# Shaping a minibinder for a helical protein from Mannheimia

Our target is a Mannheimia protein annotated as a viral A-type inclusion protein, possibly just one domain of it. The site spans several helices and mixes greasy side chains with charged ones. Against it we place a 66-residue binder with two helices.

Here is the target: MLLKQFNETLGQEFHANARNTRLKTDSLIKNSAEREVTKQDMELASQYMNELKGNLDKMVLELNNLKLKHPLALDLREDLNEMYHLMYKMLEIVNNALYLKYQGIELSKERKKEMDNEMASIKQQIQNKMSAVKYSAEELAREANTK

And here is the starting binder: MSRRRRRDDDDDDDDDALLRRFRRGVDRPTLMLRFDELAFANLFEDDPEERRELVREIRRVMRRLR

Predicted structure:
């Protein structure tokens, strides 16, 4: 049914590419908090961000290729696309913070607050999209059961 | 990494099972958000006690992301 199509698309993309690349990125960032950030760390961070962007682009393409007519399915697709783009933006902020640490740049209280506020805004947008995604998925599942 | 293209399991067509699978996929975004917040805080935290606590939290989140 419609929810099965989404599960197949999302599962394929996450298994093939995104999960492992995100875990590498997260491990790199975690380790750099425990030791000095090196040029190699930044080269790997850039490589992993490019791989994540490519995975996101492929997922968006595959989602957009789904033939969807149901209004809830259309909403689900749009909210998933926006949610994952917002998640990429969150990681970009953290990667930029890693770069600033690599450069030895200290952040003022004001700059830290600005970055915190940006992250909080993106988080709120992602949480809103997650709620909408869950609602649409539940309603699609409920409609399948009533037929 | 193995791909599951075959239908070895009729539970894949069950709407309740599909919804649970979908929800598990959406839960990873929540953990990724938590990681991103903790990572930013840890990169610029000067207080050693706060850094140790942030590292412990990051480790908990990373275990759940696996």
């Amino acid at each position: 049914m419609l929810l099965k199509q989404f599960n197949e698309t999302l599962g394929q993309e996450f298994h093939a590419n995104a999960r492992n690349t995100r875990l590498k990125t997260d491990s790199l960032i975690k380790n750099s908090a425990e030791r000095e950030v090196t040029k190699q760390d930044m080269e790997l961070a850039s490589q992993y961000m490019n791989e994540l962007k490519g995975n996101l682009d492929k997922m968006v393409l595959e989602l957009n290729n789904l033939k969807l007519k149901h209004p809830l399915a259309l909403d689900l697709r749009e909210d998933l696309n926006e949610m994952y783009h917002l998640m990429y933006k969150m990681l970009e902020i953290v990667n930029n913070a890693l770069y600033l640490k690599y450069q030895g740049i200290e952040l003022s209280k004001e700059r830290k607050k600005e970055m915190d506020n940006e992250m909080a805004s993106i988080k709120q947008q992602i949480q809103n999209k997650m709620s909408a995604v869950k609602y649409s998925a539940e309603e699609l599942a409920r409609e399948a059961n009533t037929k | 990494m193995s791909r599951r293209r075959r239908r070895d399991d009729d539970d894949d067509d069950d709407d309740d099972a599909l919804l649970r699978r979908f929800r598990r996929g959406v839960d990873r975004p929540t953990l990724m958000l938590r990681f991103d917040e903790l990572a930013f805080a840890n990169l610029f935290e000067d207080d050693p006690e706060e850094r140790r606590e942030l590292v412990r939290e990051i480790r908990r989140v990373m275990r759940r992301l696996r």

Every structure and effect you will see is computed, and none has been confirmed by experiment. Swaps always refer to the binder, and each variant is built on and compared with the best design so far, the incumbent.

## 1. M1T/F35N/F40M

M1, in the binder's opening loop, has no steady partner. On helix 1, F35 rests on target D26, and F40 on target A97, M115 and M119.

The swaps are predicted to destabilize the complex severely. No reliable pose emerges, though losing both aromatic rings is a plausible cause.

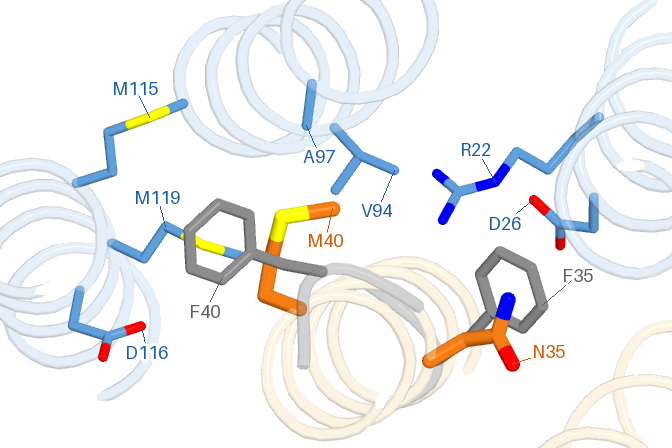
F40M and F35N on the earlier pose near target D26, A97, M115 and M119, with old side chains gray, new ones orange and target residues blue. These views use one predicted model apiece and draw its polar contacts as dashes; only those that persist from model to model count as bonds in the text.

## 2. R23N/E37D/L65V

Helix 1 makes salt bridges from R23 to target E138 and from E37 to target K123. L65, on helix 2, grazes target R19, L23 and D26.

Introduced into the incumbent, these produce a large predicted loss in binding, with no trustworthy structure. Perhaps the shorter aspartate cannot reach the lysine, but we cannot separate the swaps.

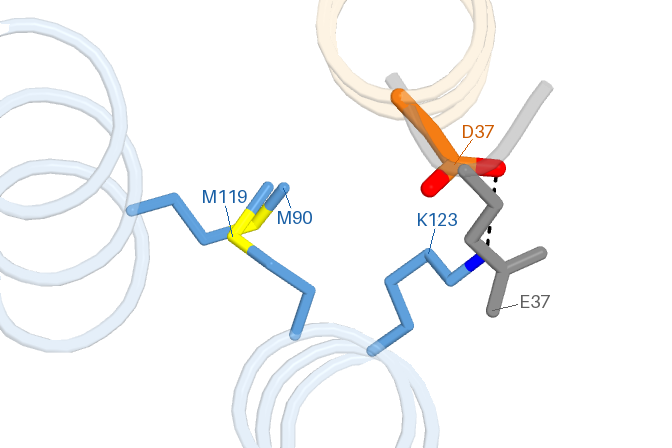
E37D with target M90, M119 and K123.

## 3. V26Q/F40E/F44M

V26 lies against target M130 and K134. F40 and F44 together cover target A97, L107, K112, M115 and M119.

The computed verdict is strongly detrimental, and the binder's placement is uncertain. Putting a charge on that largely greasy patch is probably costly.

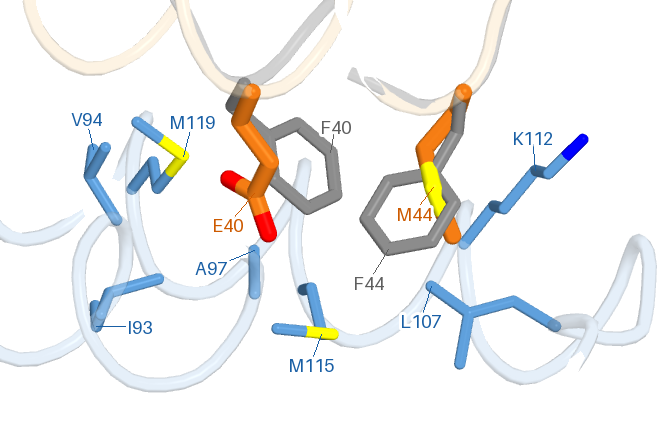
F40E and F44M on the earlier pose, with target A97, L107, K112, M115 and M119.

## 4. R23E/T30D/F35W

Again, R23 pairs with target E138 and F35 leans on target D26, while T30 only brushes target M130.

This combination greatly stabilizes the modelled complex, and we carry all three swaps forward. W35 spreads across target R22, T25, D26, I29, L91 and V94, and hydrogen-bonds to that aspartate. D30 has no steady partner, and E23 faces a like charge. The broad indole ring is therefore the likeliest contributor, and the old salt bridge appears dispensable.

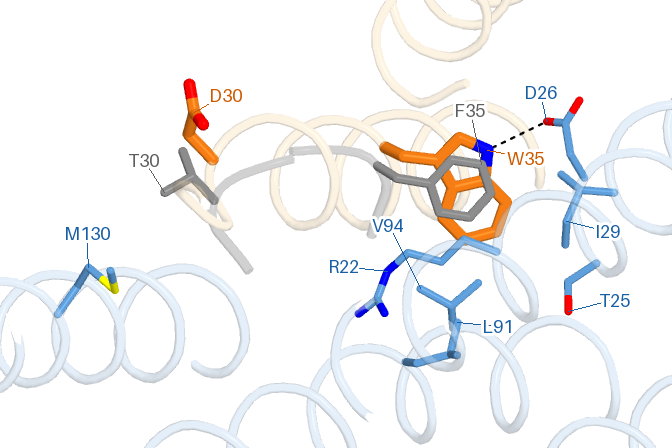
F35W and T30D with target R22, T25, D26, I29, L91, V94 and M130.

## 5. D36N/P48R/R66D

D36 forms a salt bridge with target R22 and touches target M90 and V94. Neither P48, on helix 2, nor the terminal R66 holds a steady contact.

We see a steep drop in predicted binding and no dependable pose. It is tempting to blame the one swap at the interface, but these contacts cannot establish that.

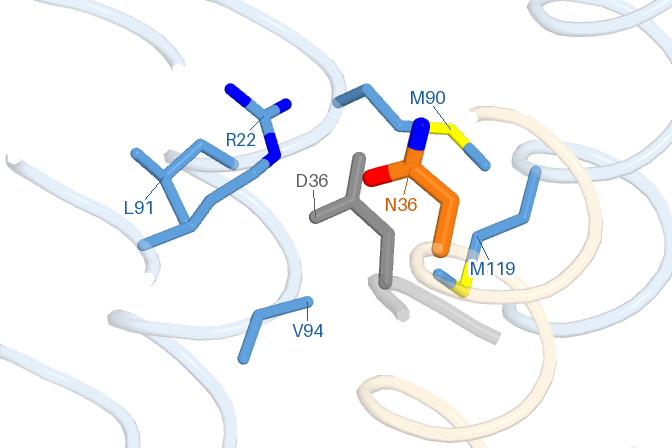
D36N on the earlier pose, with target R22, M90 and V94.

## 6. R28L/M32Q/R66D

R28 and R66 have no regular partners in the incumbent. M32, on helix 1, nestles among target H15, A18, R19, R22 and M87.

The variant is predicted to be highly detrimental, and its position is unresolved. Glutamine has roughly methionine's length, but its polar tip may suit this enclosed spot poorly.

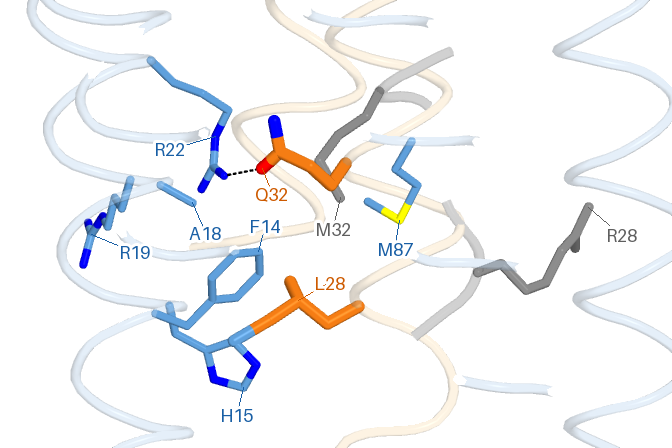
M32Q and R28L with target H15, A18, R19, R22 and M87.

## 7. L18M/R51H/L65I

L18 touches target K4 and makes a backbone hydrogen bond with target N7. On helix 2, R51 meets target A33 near the like charge of target K101, and L65 meets target R19.

The predicted outcome is a much less stable complex, with no convincing pose. The contacts offer no clear reason why such modest swaps cost so much.

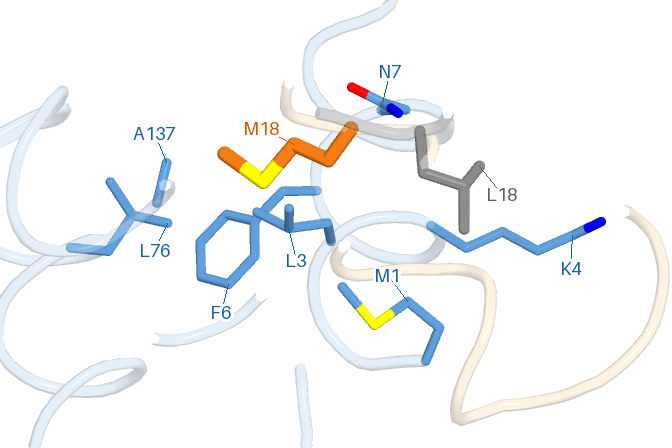
L18M on the earlier pose, with target L3, K4 and N7.

## 8. V26I/M32Q/R59Y

V26 contacts target M130, M32 occupies its niche by target R22 and M87, and R59 sits near another positive charge, target K30.

Predicted binding falls sharply, and again we cannot place the binder. M32Q has now fared badly with different companions, which strengthens our suspicion without isolating it.

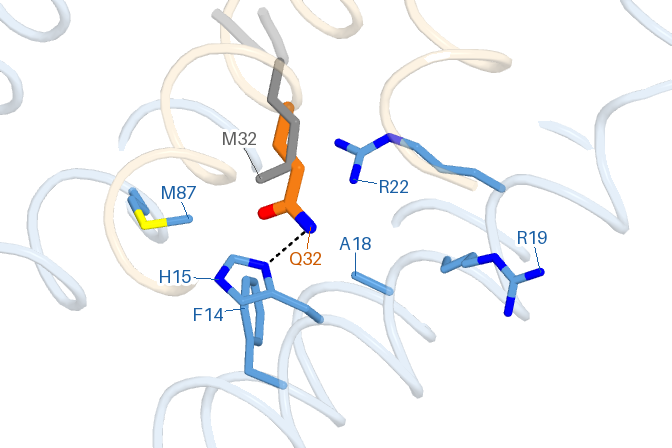
M32Q with target H15, A18, R19, R22 and M87.

## 9. L18Q/P29D/L43V

All three sit on helix 1. L18 meets target K4 and N7, P29 touches target M87 and M130, and L43 lies against target I29, A97 and L98, with a backbone hydrogen bond to target K101.

The computed verdict is beneficial, making this the incumbent. Q18 adds a hydrogen bond to target N7, and D29 bonds to target H15 and Y84. The smaller V43 still reaches target I29, A97 and K101. The new polar bonds plausibly outweigh some lost packing.

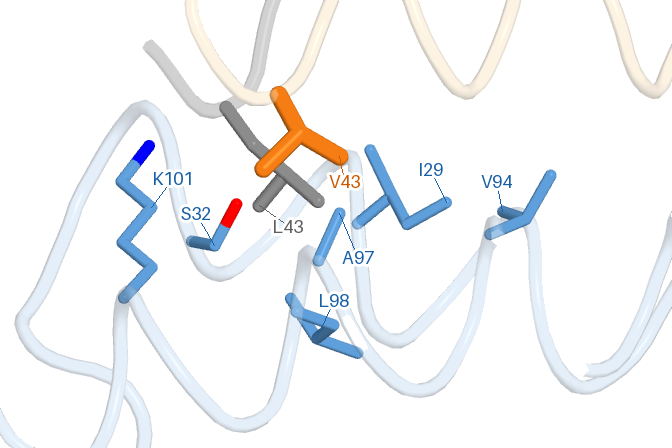
L43V with target I29, A97, L98 and K101.

## 10. D29V/L33F/L65I

D29 holds those bonds to target H15 and Y84. L33 fits against target M90, K123 and I126, and L65 contacts target R19.

These swaps substantially destabilize the predicted complex. V29 touches target M59 and M87 but loses both hydrogen bonds. F33 turns toward target M87, M90 and L91, and I65 loses steady contact. Extra greasy bulk seems a poor substitute for matched partners.

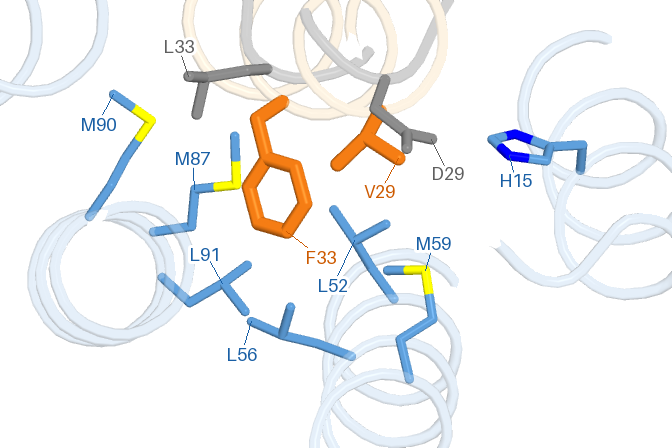
L33F and D29V, with the old binder laid onto the new pose, near target H15, M59, M87, M90 and L91.

## 11. Q18L/M32G/L33A

Q18 hydrogen-bonds to target N7. M32 now lies on target A18, R19 and R22, and L33 on target M90, K123 and I126.

The result is a heavy loss in predicted binding. The pose shifts: L18 retains only target K4, G32 only a backbone bond to target R22, and A33 only target K123. Trimming two neighbors probably hollows out the interface, and glycine may also loosen the helix.

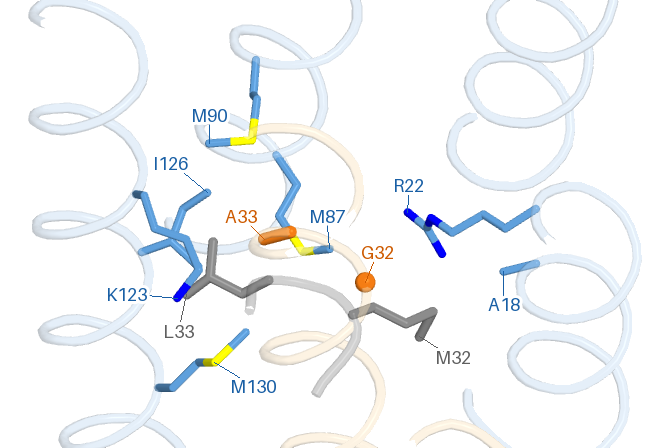
L33A and M32G with target A18, R22, M90, K123 and I126.

## 12. Q18L/L33A/V43N

Q18 and L33 start with the same partners, while V43 sits against target I29, A97 and K101.

The prediction is strongly unfavorable, with no credible pose. Alanine likely leaves a gap again, and asparagine brings a polar group to a mostly nonpolar spot.

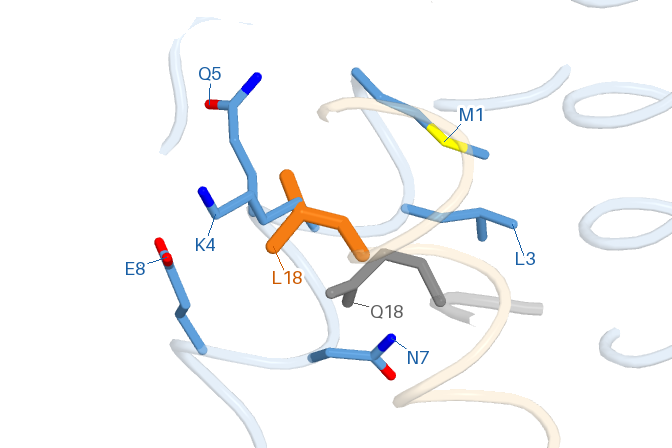
Q18L on the earlier pose, with target K4 and N7.

## 13. Q18L/D30T/V43A

Q18 meets target K4 and N7, D30 now rests on target M130, and V43 touches target I29, A97 and K101.

The modelled complex is destabilized, though less drastically. L18 keeps the backbone bond to target N7 but loses the additional one, T30 only skims target M130, and A43 reaches just target A97. Small losses probably add up along the helix.

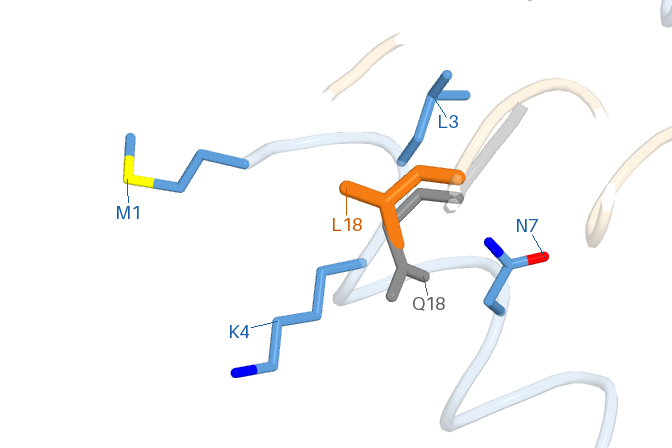
Q18L with target M1, L3, K4 and N7.

## 14. D15M/F22Y/W35Q

D15, near the start of helix 1, touches target M1. F22 fills a greasy pocket of target L10, L76, L80, V133 and A137. W35 covers target R22, T25, D26, I29 and L91.

Predicted binding declines. M15 picks up target L3, A141 and A144, but Y22 loses the pocket's leucines, perhaps because its hydroxyl is unwelcome there. Q35 still hydrogen-bonds to target D26 yet touches nothing else, suggesting that the bond cannot replace the ring.

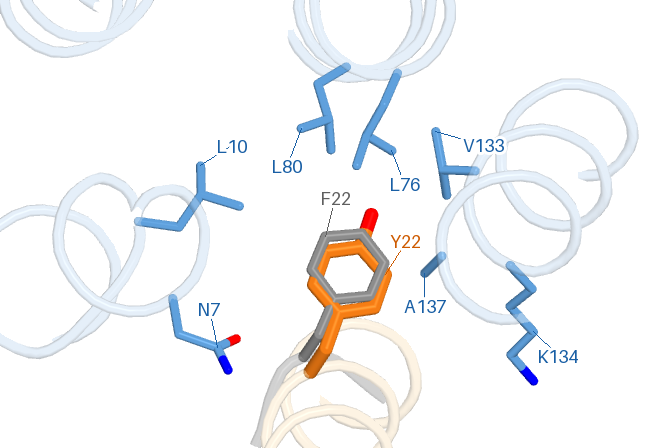
F22Y with target L10, L76, L80, V133 and A137.

## 15. D15P/D36N/F40Y

D15 contacts target M1, D36 pairs with target R22 beside target M90, and F40 lies on target I93, A97, M115 and M119.

The prediction is favorable, and all three swaps join the incumbent. P15 adds target A141, A144 and N145, at a helix start, where proline is usually tolerated. N36 hydrogen-bonds to target R22, so D36N need not have caused the loss in variant 5. Y40 keeps a greasy footing and gains hydrogen bonds to target D116, including its backbone. Here a tyrosine hydroxyl has a partner, which probably helps.

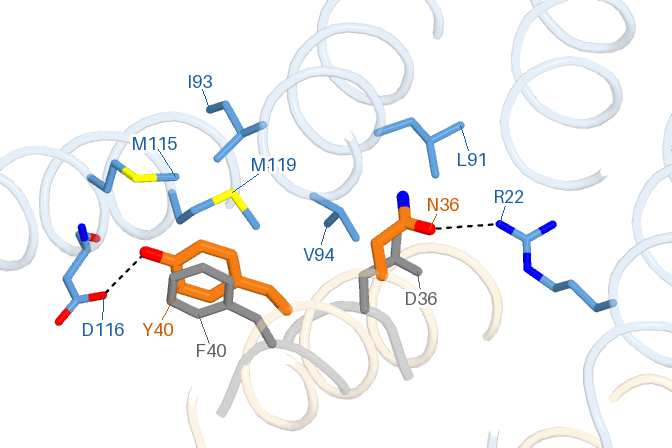
F40Y and D36N with target R22, L91, I93, V94, M115, D116 and M119.

## 16. G25L/R28L/P48R

On helix 1, G25 makes a backbone hydrogen bond with target H15, and R28 leans on the same histidine. P48 has no lasting contact.

The swaps destabilize the predicted complex. L25 reaches target N7 and L10, L28 reaches target A18, and R48 grazes target A33. However, the histidine contacts disappear, as do the links from N36 to target R22 and from R59 to target D26. Bulk replacing glycine may nudge the helix out of place.

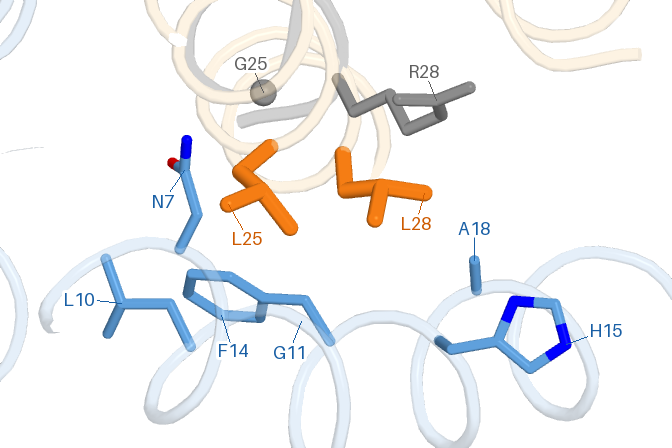
G25L and R28L with target N7, L10, H15 and A18.

## 17. Y40L/R51N/L65A

Y40 covers target I93, V94, M115 and M119 and bonds to target D116. R51 bonds to the backbone of target S32 and touches target A33. L65 only brushes target R19 and R22.

Predicted binding suffers a large loss, leaving no reliable pose. Leucine offers neither ring nor hydroxyl, a likely cost, although the helix 2 swaps may contribute.

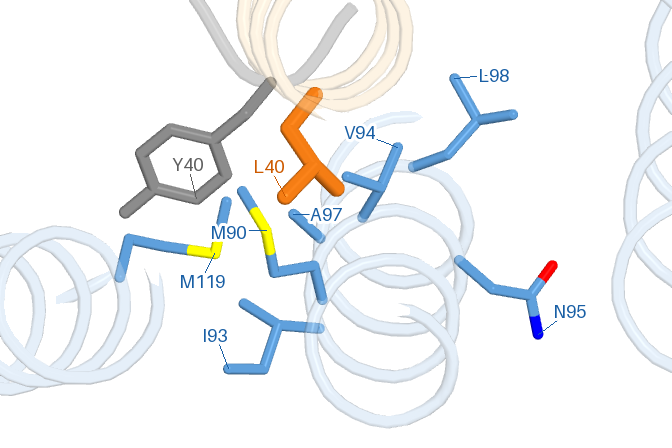
Y40L on the earlier pose, with target I93, V94, A97 and M119.

## What this target wants

Our best design is variant 15, carrying D15P/L18Q/R23E/P29D/T30D/F35W/D36N/F40Y/L43V. Its interface is confidently modelled, and it is predicted to bind far better than the start.

Here is its sequence: MSRRRRRDDDDDDDPDAQLRRFERGVDRDDLMLRWNELAYANVFEDDPEERRELVREIRRVMRRLR

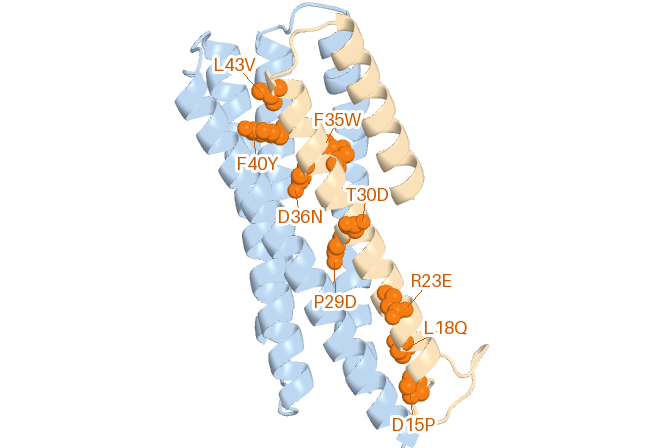
The final complex, with the target pale blue, the binder pale orange and the side chains that differ from the start as orange spheres.

Because swaps always come in groups, each preference is an inference. The predictions favor an interface carried by helix 1, with aromatic rings spaced along it. Binder position 22 suits phenylalanine, in the pocket around target L76 and V133. Position 35 suits tryptophan, which ends up against target R22, I29 and L52. Position 40 suits tyrosine, reaching across the methionines to target D116, and F44 covers target L107 and M115. Between the rings, the binder's M32, L33 and V43 supply medium-sized nonpolar packing.

The predictions also favor polar groups with specific partners: Q18 with target N7, D29 with target H15 and Y84, N36 with target R22, and E37 with target K123. Proline fits binder position 15, and position 25 seems best left small.

They disfavor removing the rings, shrinking positions 32, 33 or 43 to glycine or alanine, making 32 or 43 polar, and trading matched hydrogen bonds for greasy bulk.